The starting design is an antibody Fv against a YciI family protein from Solirubrobacterales, and it sits mainly on its heavy chain: the long CDR-H3 loop runs along a strand of the target and reaches onto neighbouring helices, while the light chain adds a few contacts at the edge. Nobody has measured binding here; the structures and the effects described are all computed by a structure prediction model. HC and LC are the binder's heavy and light chains, each numbered sequentially from its first residue.

Target sequence: MFVLSLTYIVDLEEVDRVRDDHLAWISTQYEAGRFIASGPKVPRTGGVILAKAMPRDELDEVIASDPFTREGIATYNVAQFTATTTADELAALQERV

Starting design: VH: QVQLVQSGAEVKKPGSSVKVSCKASGGSIRYYPISWVRQAPGQGLEWMGWIIISDGKTNYAQKFQGRVIITADESSNTAYMELNSLKSEDTAVYYCAKQGPLWTYEDDPTPIGAFDIWGQGTMVTVSS VL: DIVLTQTPLSLPVSLGDQASISCRSSQSVEQLGLGTSFHWYLQKPGQSPKLLIYKVSNRASGVPDRFSGSGSGTDFTLKISRVEAEDLGVYFCSQSRFSRWTTFGAGTKLELK

Predicted structure:
């Protein structure tokens, strides 16, 4: 699985200009079954996306298609981990070693 | 790995134009900014502008606004820089450079926002 | 526009010396919530520039750990702990707001005494 940590590199006015396009892109990724949860950071310096396991080449194309990436609004720091343990309600996300 | 290969050296007369190509191979540059940077003989580096190949969005340095046109052909994975109304002070090596992707993996860091891949350079000589 | 001032413009060294190159920006290059898009390049004679350090202190792939970058705000430094012959060339500092606008310092020539 992946933790995608987005960090804004422009003023929030520029972020807000692109935000609707970004949220539309987010919806397409949920519809494709790639994203589990996402939201803004506290304080609002970026966002976090929790994504299911996929090949890195696929994730690279997903990130590259984000309006925030295309417009130079945010950068992504990506941590990959194996979800060996989950809460009971998230057992379907559990990954075997 | 991505490689950038530029078109060959050119000799031009004052008042003419030059168009330099920058073809990428070994990977897609669809979403990355491609910048053009020049270097006059014995001088430093001067950024001219960039293009994002996928949508054709450009941004030009003020010094070159109105004289430079940066274009791209996504199907050939190639960027172009055209400089018009050439003067002798435009004699320089012209580089294309790819910026690193806007994402990095913790176990395989990338140089976000920096020029990580450079073309070999194209010498443009403007003489009468 | 942001102006980058490198000092010195020429730095004569002996092999094995420590070297230090400074770059000062006319305005802060720090960005809200991200840090600093400030980079160093090395251009060896007859070659294209190559990325050395990105985002102040991160070494590019294949760059030896004798190279280190530091700084914040308007003042940035590149250090070489032990100069080797392959380190000779011209060092450029650079700033960018993540591909939006780029400027370069004038360069520092690292050369043998």
């Amino acid at each position: 699985m992946f933790v995608l940590s987005l960090t804004y590199i422009v003023d929030l006015e520029e972020v807000d200009r692109v935000r609707d396009d970004h949220l539309a892109w987010i919806s397409t990724q949920y519809e494709a079954g790639r994203f589990i949860a996402s939201g803004p950071k506290v304080p609002r310096t970026g966002g976090v996306i929790l994504a299911k396991a996929m090949p890195r080449d696929e994730l690279d194309e997903v990130i590259a298609s984000d309006p925030f990436t295309r417009e130079g609004i945010a950068t992504y720091n990506v941590a990959q981990f194996t979800a060996t343990t989950t809460a009971d309600e998230l057992a379907a996300l559990q990954e075997r070693v | 790995q991505v490689q950038l290969v530029q078109s060959g050296a050119e000799v031009k007369k004052p008042g003419s134009s030059v168009k330099v190509s920058c073809k990428a191979s070994g990977g897609s540059i669809r979403y990355y900014p491609i910048s053009w940077v020049r270097q006059a003989p014995g001088q430093g580096l001067e950024w001219m502008g960039w293009i994002i190949i996928s949508d054709g969005k450009t941004n030009y340095a003020q010094k070159f606004q109105g004289r430079v046109i940066i274009t791209a052909d996504e199907s050939s994975n190639t960027a172009y820089m055209e400089l018009n109304s050439l003067k002798s002070e435009d004699t320089a090596v012209y580089y294309c450079a790819k910026q690193g992707p806007l994402w990095t993996y913790e176990d395989d860091p990338t140089p976000i926002g920096a020029f990580d891949i450079w073309g070999q350079g194209t010498m443009v000589t403007v003489s009468s | 526009d942001i102006v980058l001032t490198q000092t010195p413009l020429s730095l004569p060294v002996s092999l094995g010396d420590q070297a230090s190159i400074s770059c000062r920006s006319s305005q802060s290059v720090e960005q809200l919530g991200l840090g600093t898009s400030f980079h160093w390049y090395l251009q060896k004679p007859g070659q294209s520039p190559k990325l050395l350090i990105y985002k102040v202190s991160n070494r590019a792939s294949g760059v030896p750990d004798r190279f280190s970058g530091s700084g914040s705000g308007t003042d940035f430094t590149l250090k070489i702990s032990r100069v080797e012959a392959e380190d000779l060339g011209v060092y450029f500092c650079s700033q960018s707001r993540f591909s939006r606008w780029t400027t370069f310092g004038a360069g520092t020539k690292l050369e043998l005494k």

In the starting model, HC L102, T104 and E106 pair backbone to backbone with target strand residues Y76 and V78. Around them, HC W103 covers D60, I63, A64, T69 and Y76, HC Y105 covers R56, L59 and V78, and HC D107 forms a salt bridge with R56. HC Y31 packs against A64, S65 and R70, and HC K57 pairs with E71. On the light chain, L34 and F98 lie against I9, and R100 hydrogen-bonds to the backbone of E71. Each mutant below carries two mutations, so credit or blame is usually shared.

The first mutant combines Y to E at position 105 of HC (CDR-H3) with Q to I at position 31 of LC (CDR-L1). It is a far poorer predicted binder than the starting design, which stays the running best. Y105 packs on R56, L59 and V78 and hydrogen-bonds to D60, whereas LC Q31 only grazes I9. The model can't place the mutant reliably, so no new contacts can be read. A likely factor is that E brings no aromatic ring to cover that patch, and it puts a negative charge near D60.

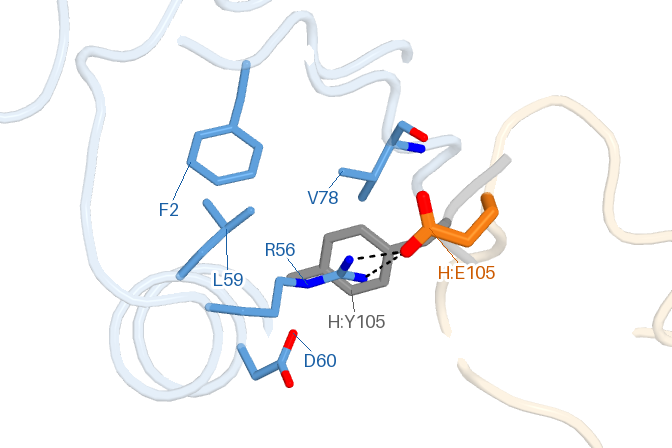
HC Y105E, with the old side chain in gray, the new one in orange and target residues R56, L59, D60 and V78 among those in blue. The close-ups each come from a single predicted structure, whose polar contacts are dashed; the discussion ignores those that don't recur across predictions.

Next come D to W at position 107 of HC (CDR-H3) and G to L at position 33 of LC (CDR-L1). This pair scores far below the running best, which is still the starting design. D107 holds a salt bridge with the target's R56, and LC G33 lies lightly by T7 and Y8. The mutant's placement is too uncertain to show what replaces them. W is large but uncharged, so it probably can't make up for the lost charge pairing; the part played by L33 is unclear.

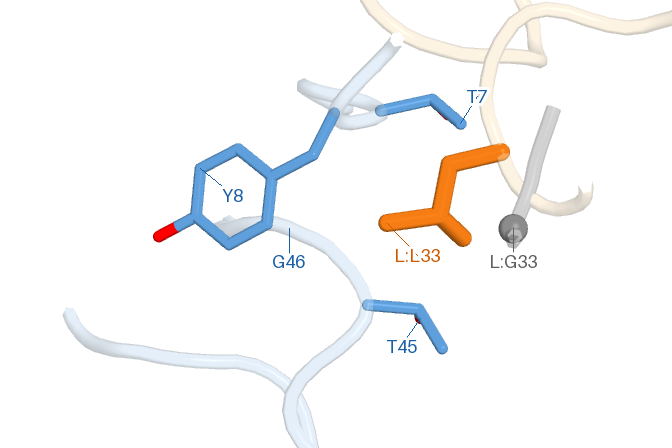
LC G33L, with the mutant laid onto the earlier design's pose, near target residues T7, Y8, T45 and G46.

The third mutant has W to R at position 103 of HC (CDR-H3) and L to R at position 34 of LC (CDR-L1). It is expected to reduce affinity by a large margin, and the starting design is kept. W103 has the broadest contact in CDR-H3, touching D60, I63, A64, T69 and Y76, while LC L34 packs on I9. Neither arginine gets a trustworthy position in the model. Both swaps trade a hydrophobic side chain for a charged one, which plausibly suits I63, A64 and I9 badly.

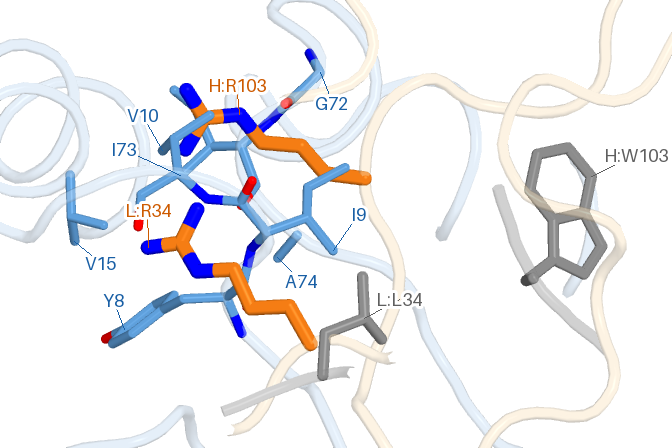
HC W103R and LC L34R, laid onto the earlier design's pose, with target residues I9, V10 and A74 among those drawn.

Then L to V at position 102 of HC (CDR-H3) is paired with G to Y at position 33 of LC (CDR-L1). The mutant is inferior by the score, though not drastically, and the running best doesn't change. Here the model does give a readable interface. L102 packs on T69 and T75 and shares a backbone hydrogen bond with Y76; V102 keeps only faint contact with all three. LC Y33 now packs on T7, and LC L34 reaches T75. V is shorter than L, which may explain the weaker grip, and the light-chain gains don't offset it in the prediction.

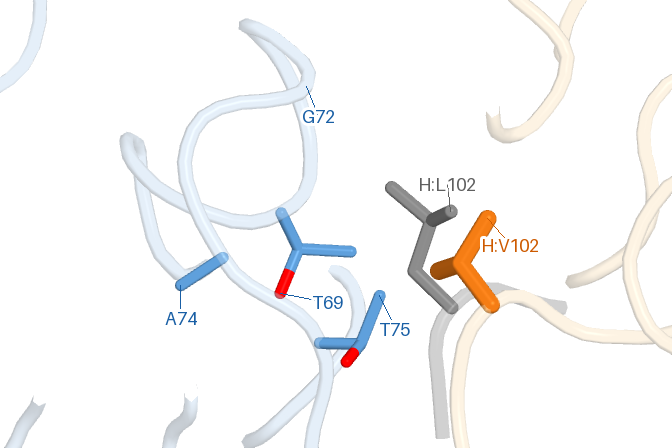
HC L102V beside target residues T69, G72, A74 and T75.

Two neighbours in CDR-H3 change together in the following mutant: Y to R at position 105 and E to D at position 106 of HC. The combination is predicted to be strongly deleterious, so the starting design remains the running best. Y105 has its contacts with R56, L59, V78 and D60; E106 pairs with the V78 backbone and packs on A79. None of this can be confirmed in the mutant, whose pose is unreliable. R105, like E105 before it, lacks the aromatic ring, and D106 is one carbon shorter than E, but the two effects can't be separated.

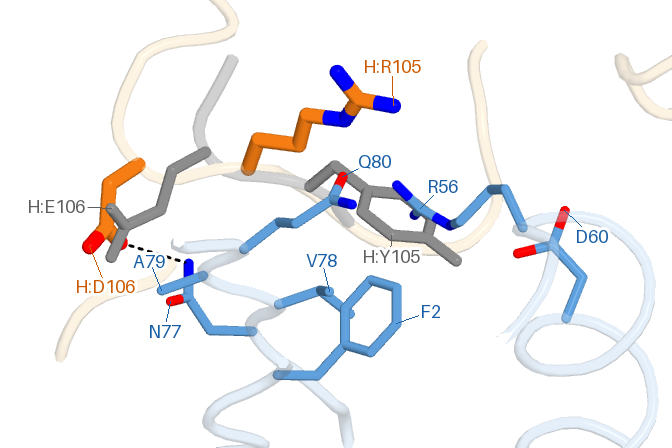
HC Y105R and E106D, with target residues R56, D60, V78 and A79 among those drawn.

Another mutant joins I to R at position 112 of HC (CDR-H3) with L to P at position 34 of LC (CDR-L1). It is a poorer predicted binder than the starting design, which is retained. I112 packs on T75, but R112 finds no lasting partner on the target. LC P34 still packs on I9, as L34 does. Elsewhere, HC T104 gains a hydrogen bond to N77, while HC L102 loses its packing on T69 and its backbone pairing with Y76. The lost CDR-H3 contacts fit the lower score, though they don't show which mutation causes them.

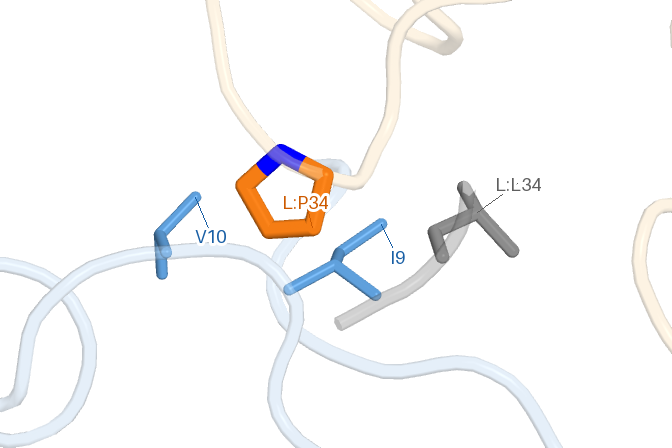
LC L34P, with the old binder laid onto the new pose, beside target residues I9 and V10.

Now Y to E at position 31 of HC (CDR-H1) goes with L to Y at position 32 of LC (CDR-L1). The pair scores far below the running best, still the starting design. HC Y31 packs on A64, S65 and R70; LC L32 merely brushes Y8. With no dependable pose for the mutant, the new contacts are unknown. Losing the aromatic surface of Y31 may be part of the problem, but nothing here isolates it from the light-chain mutation.

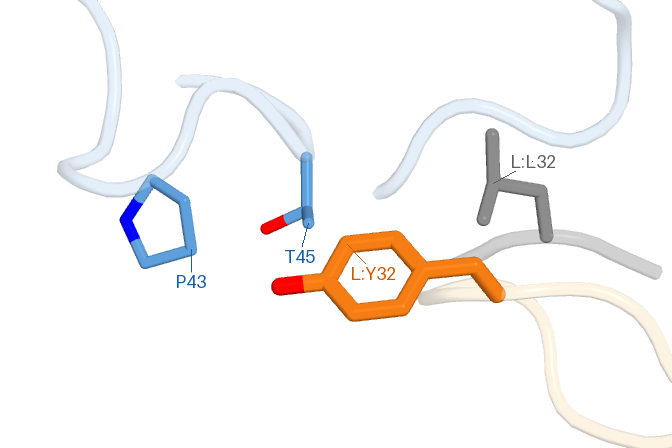
LC L32Y, laid onto the earlier design's pose, near target residues P43 and T45.

Y to R at position 105 of HC (CDR-H3) returns, this time with G to R at position 33 of LC (CDR-L1). Affinity is again expected to fall sharply, and the starting design is carried on. The contacts at stake are those of Y105 with R56, L59, D60 and V78, plus the slight touch of LC G33 on T7 and Y8. The model doesn't settle on a pose. An arginine at 105 would bring positive charge close to R56, a plausible source of repulsion.

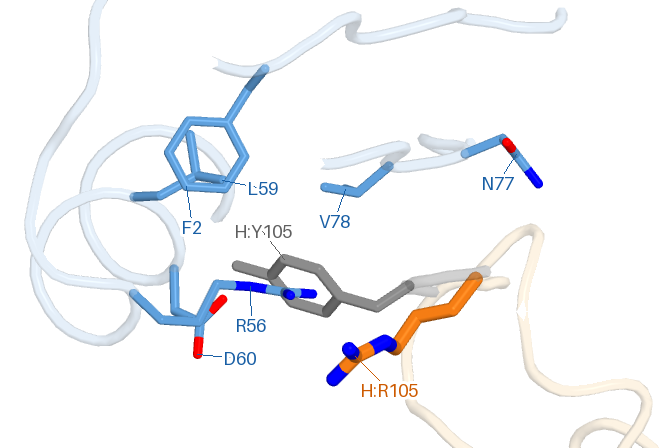
HC Y105R with target residues R56, L59, D60 and V78 among those drawn.

The next mutant carries D to Y at position 55 of HC (CDR-H2) and L to M at position 34 of LC (CDR-L1). It is a better predicted binder than the starting design and becomes the running best, so both mutations are carried forward. D55 hardly meets R70, whereas Y55 packs on it. LC M34 keeps the contact with I9 and adds T75. The larger Y side chain probably offers R70 more surface, and M stays hydrophobic beside I9; how the gain divides between them is unknown.

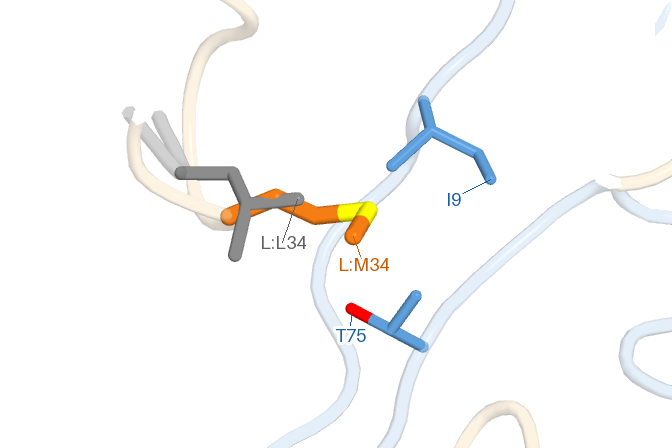
LC L34M, with the old binder laid onto the new pose, beside target residues I9 and T75.

From that new background, Y to F at position 55 of HC (CDR-H2) is combined with D to R at position 107 of HC (CDR-H3). The result is far inferior by the score, and the running best keeps Y55 and D107. Y55 packs on R70 and D107 bridges to R56, but the mutant has no pose firm enough to compare. R107 would set like charge against R56, which is the more obvious liability. Y55F removes only a hydroxyl, and its own effect can't be judged from this pair.

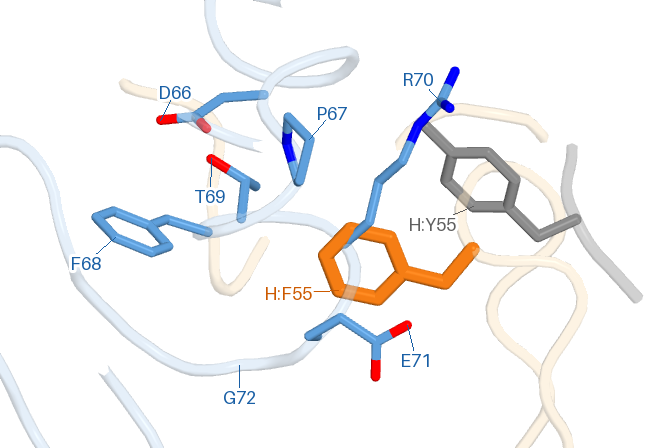
HC Y55F, laid onto the earlier design's pose, with target residues S65's neighbours D66 and P67, and R70 and E71, among those drawn.

Y to L at position 31 of HC (CDR-H1) and G to E at position 33 of LC (CDR-L1) follow. This is a much poorer predicted binder, so the running best stands. In that design HC Y31 packs on E61 and A64, and LC G33 only skims T7 and T75. The mutant's interface can't be read with any assurance. L31 is hydrophobic but, like E31 earlier, has no aromatic ring or hydroxyl, which may matter beside E61.

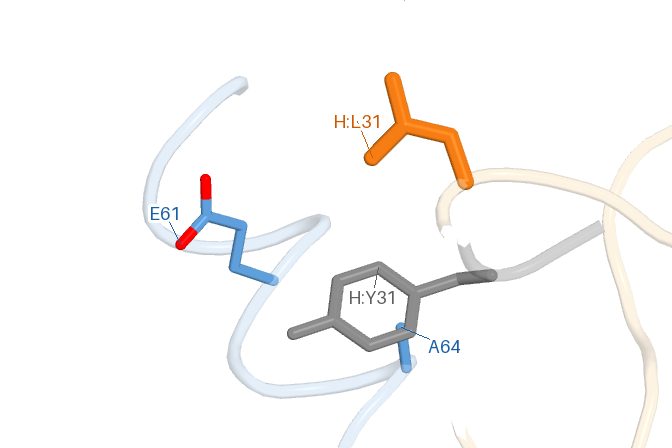
HC Y31L, laid onto the earlier design's pose, beside target residues E61 and A64.

The next pair lies wholly in CDR-H3: L to G at position 102 and E to N at position 106 of HC. It is predicted to be highly deleterious, and the running best is unchanged. L102 packs on T69 and pairs with the Y76 backbone; E106 pairs with the V78 backbone and packs on A79. The prediction leaves the mutant's position unresolved. G has no side chain to fill the space by T69, a likely loss, while N106 gives up E's charge.

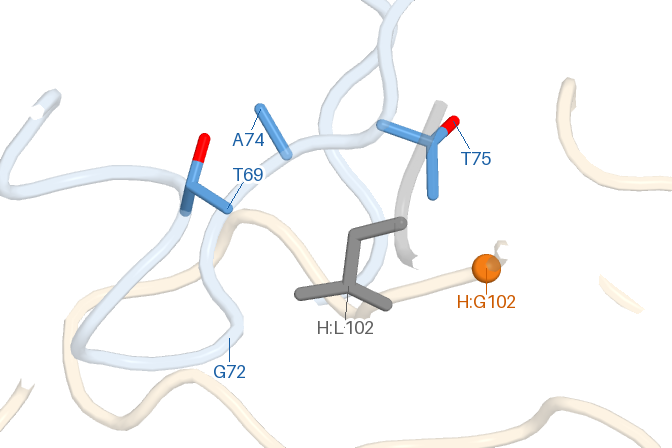
HC L102G, laid onto the earlier design's pose, near target residues T69, G72, A74 and T75.

E to S at position 106 and D to A at position 107, both in CDR-H3 of HC, make up another mutant. It scores far below the running best, which again carries on as it was. E106 contributes its V78 pairing and A79 packing, and D107 its salt bridge with R56. No reliable pose emerges for the mutant. A107 can't form a salt bridge, which is probably one cost, and S106 is both smaller than E and uncharged.

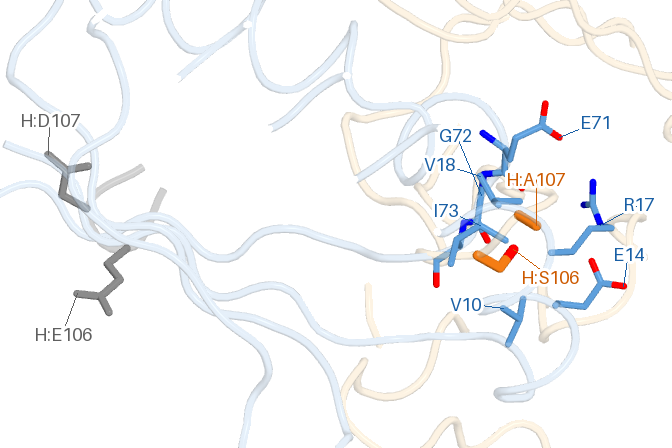
HC E106S and D107A, laid onto the earlier design's pose, with target residues V10, E14, E71 and G72 among those drawn.

Next, S to F at position 54 of HC (CDR-H2) is paired with S to N at position 99 of LC (CDR-L3). The mutant is greatly superior by the score and becomes the running best, now carrying F54 and N99 along with Y55 and M34. S54 has no steady contact with the target, while F54 packs on E61, A64 and S65. LC S99 just grazes G72, while N99 hydrogen-bonds to the backbone of R70. Elsewhere, HC E106 gains a hydrogen bond to N77, HC I112 packs on T75, and LC M34 trades T75 for V10. The bulky F probably fills space that S leaves open, but the share due to N99 is unknown.

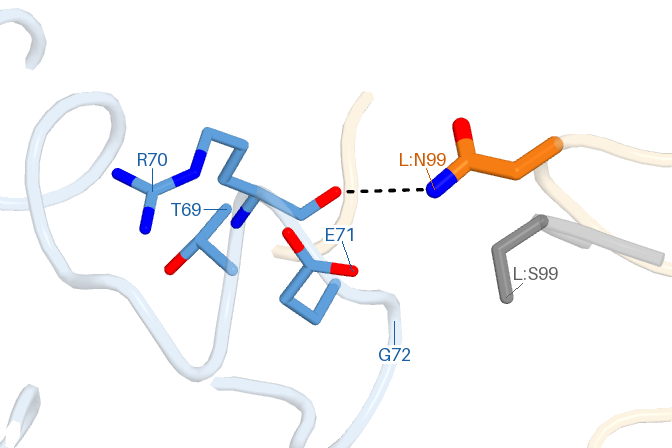
LC S99N with target residues T69, R70, E71 and G72.

The last mutant has T to K at position 104 and E to Y at position 106, both in CDR-H3 of HC. It is a poorer predicted binder than the running best, so neither mutation is kept. K104 retains the backbone pairing with Y76 and V78 and packs on N77. Y106 keeps its pairing with V78 and packs on N77, V78 and A79, but E106's hydrogen bond to N77 is gone. HC L102 and LC L32 pick up I9, and L102's backbone bonds to T75. Against that, HC Y31 loses its hydrogen bond to E61, L102 its packing on T69, and I112 its packing on T75. More packing at 106 evidently doesn't compensate in the model, though the contacts alone don't prove why.

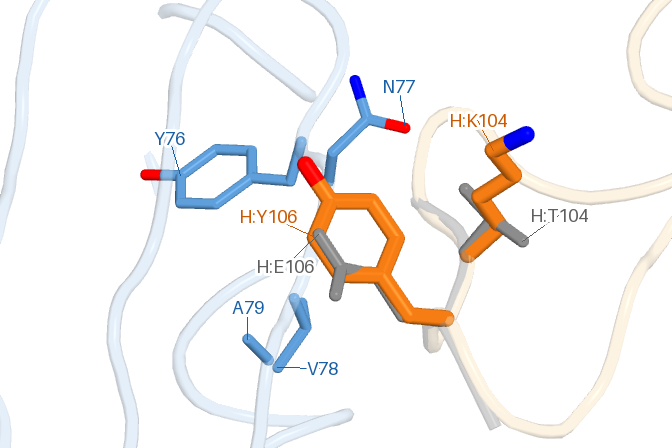
HC T104K and E106Y beside target residues Y76, N77, V78 and A79.

The overall best is therefore the design with HC S54F and D55Y and LC L34M and S99N, and it is a far better predicted binder than the starting design.

Final design: VH: QVQLVQSGAEVKKPGSSVKVSCKASGGSIRYYPISWVRQAPGQGLEWMGWIIIFYGKTNYAQKFQGRVIITADESSNTAYMELNSLKSEDTAVYYCAKQGPLWTYEDDPTPIGAFDIWGQGTMVTVSS VL: DIVLTQTPLSLPVSLGDQASISCRSSQSVEQLGMGTSFHWYLQKPGQSPKLLIYKVSNRASGVPDRFSGSGSGTDFTLKISRVEAEDLGVYFCSQSRFNRWTTFGAGTKLELK

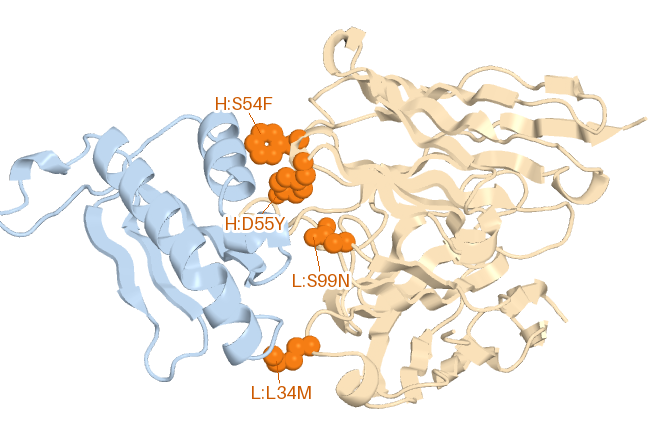
The whole final complex, with the target in pale blue, the binder in pale orange and the side chains that differ from the start as orange spheres.

So what does this target want from a binder? The predictions favor a CDR-H3 that pairs with the strand at Y76 and V78 and places large side chains on either side. At HC 103 and 105 they favor the aromatic W and Y: R at 103, and E or R at 105, appear only in mutants that fall far behind. At HC 107 they favor a negative charge facing R56, since W, R and A all come with large losses. HC 102 seems to want the full size of L, and HC 106 seems best left as E, as D, N, S and Y all sit in losing mutants.

On the helix side, the favored picture is aromatic: Y31 and F54 near E61 and A64, and Y55 against A64 and R70. On the light chain, a flexible hydrophobic residue such as M at 34 suits I9 and V10, and N at 99 can reach the backbone of R70. The things to avoid are charge in place of the hydrophobic contacts, loss of the acid opposite R56, and, more tentatively, any side chain at LC 33, where L, Y, R and E all appear in losing pairs. The doubt is real throughout: no mutation is tested alone, so these are patterns across pairs rather than isolated effects.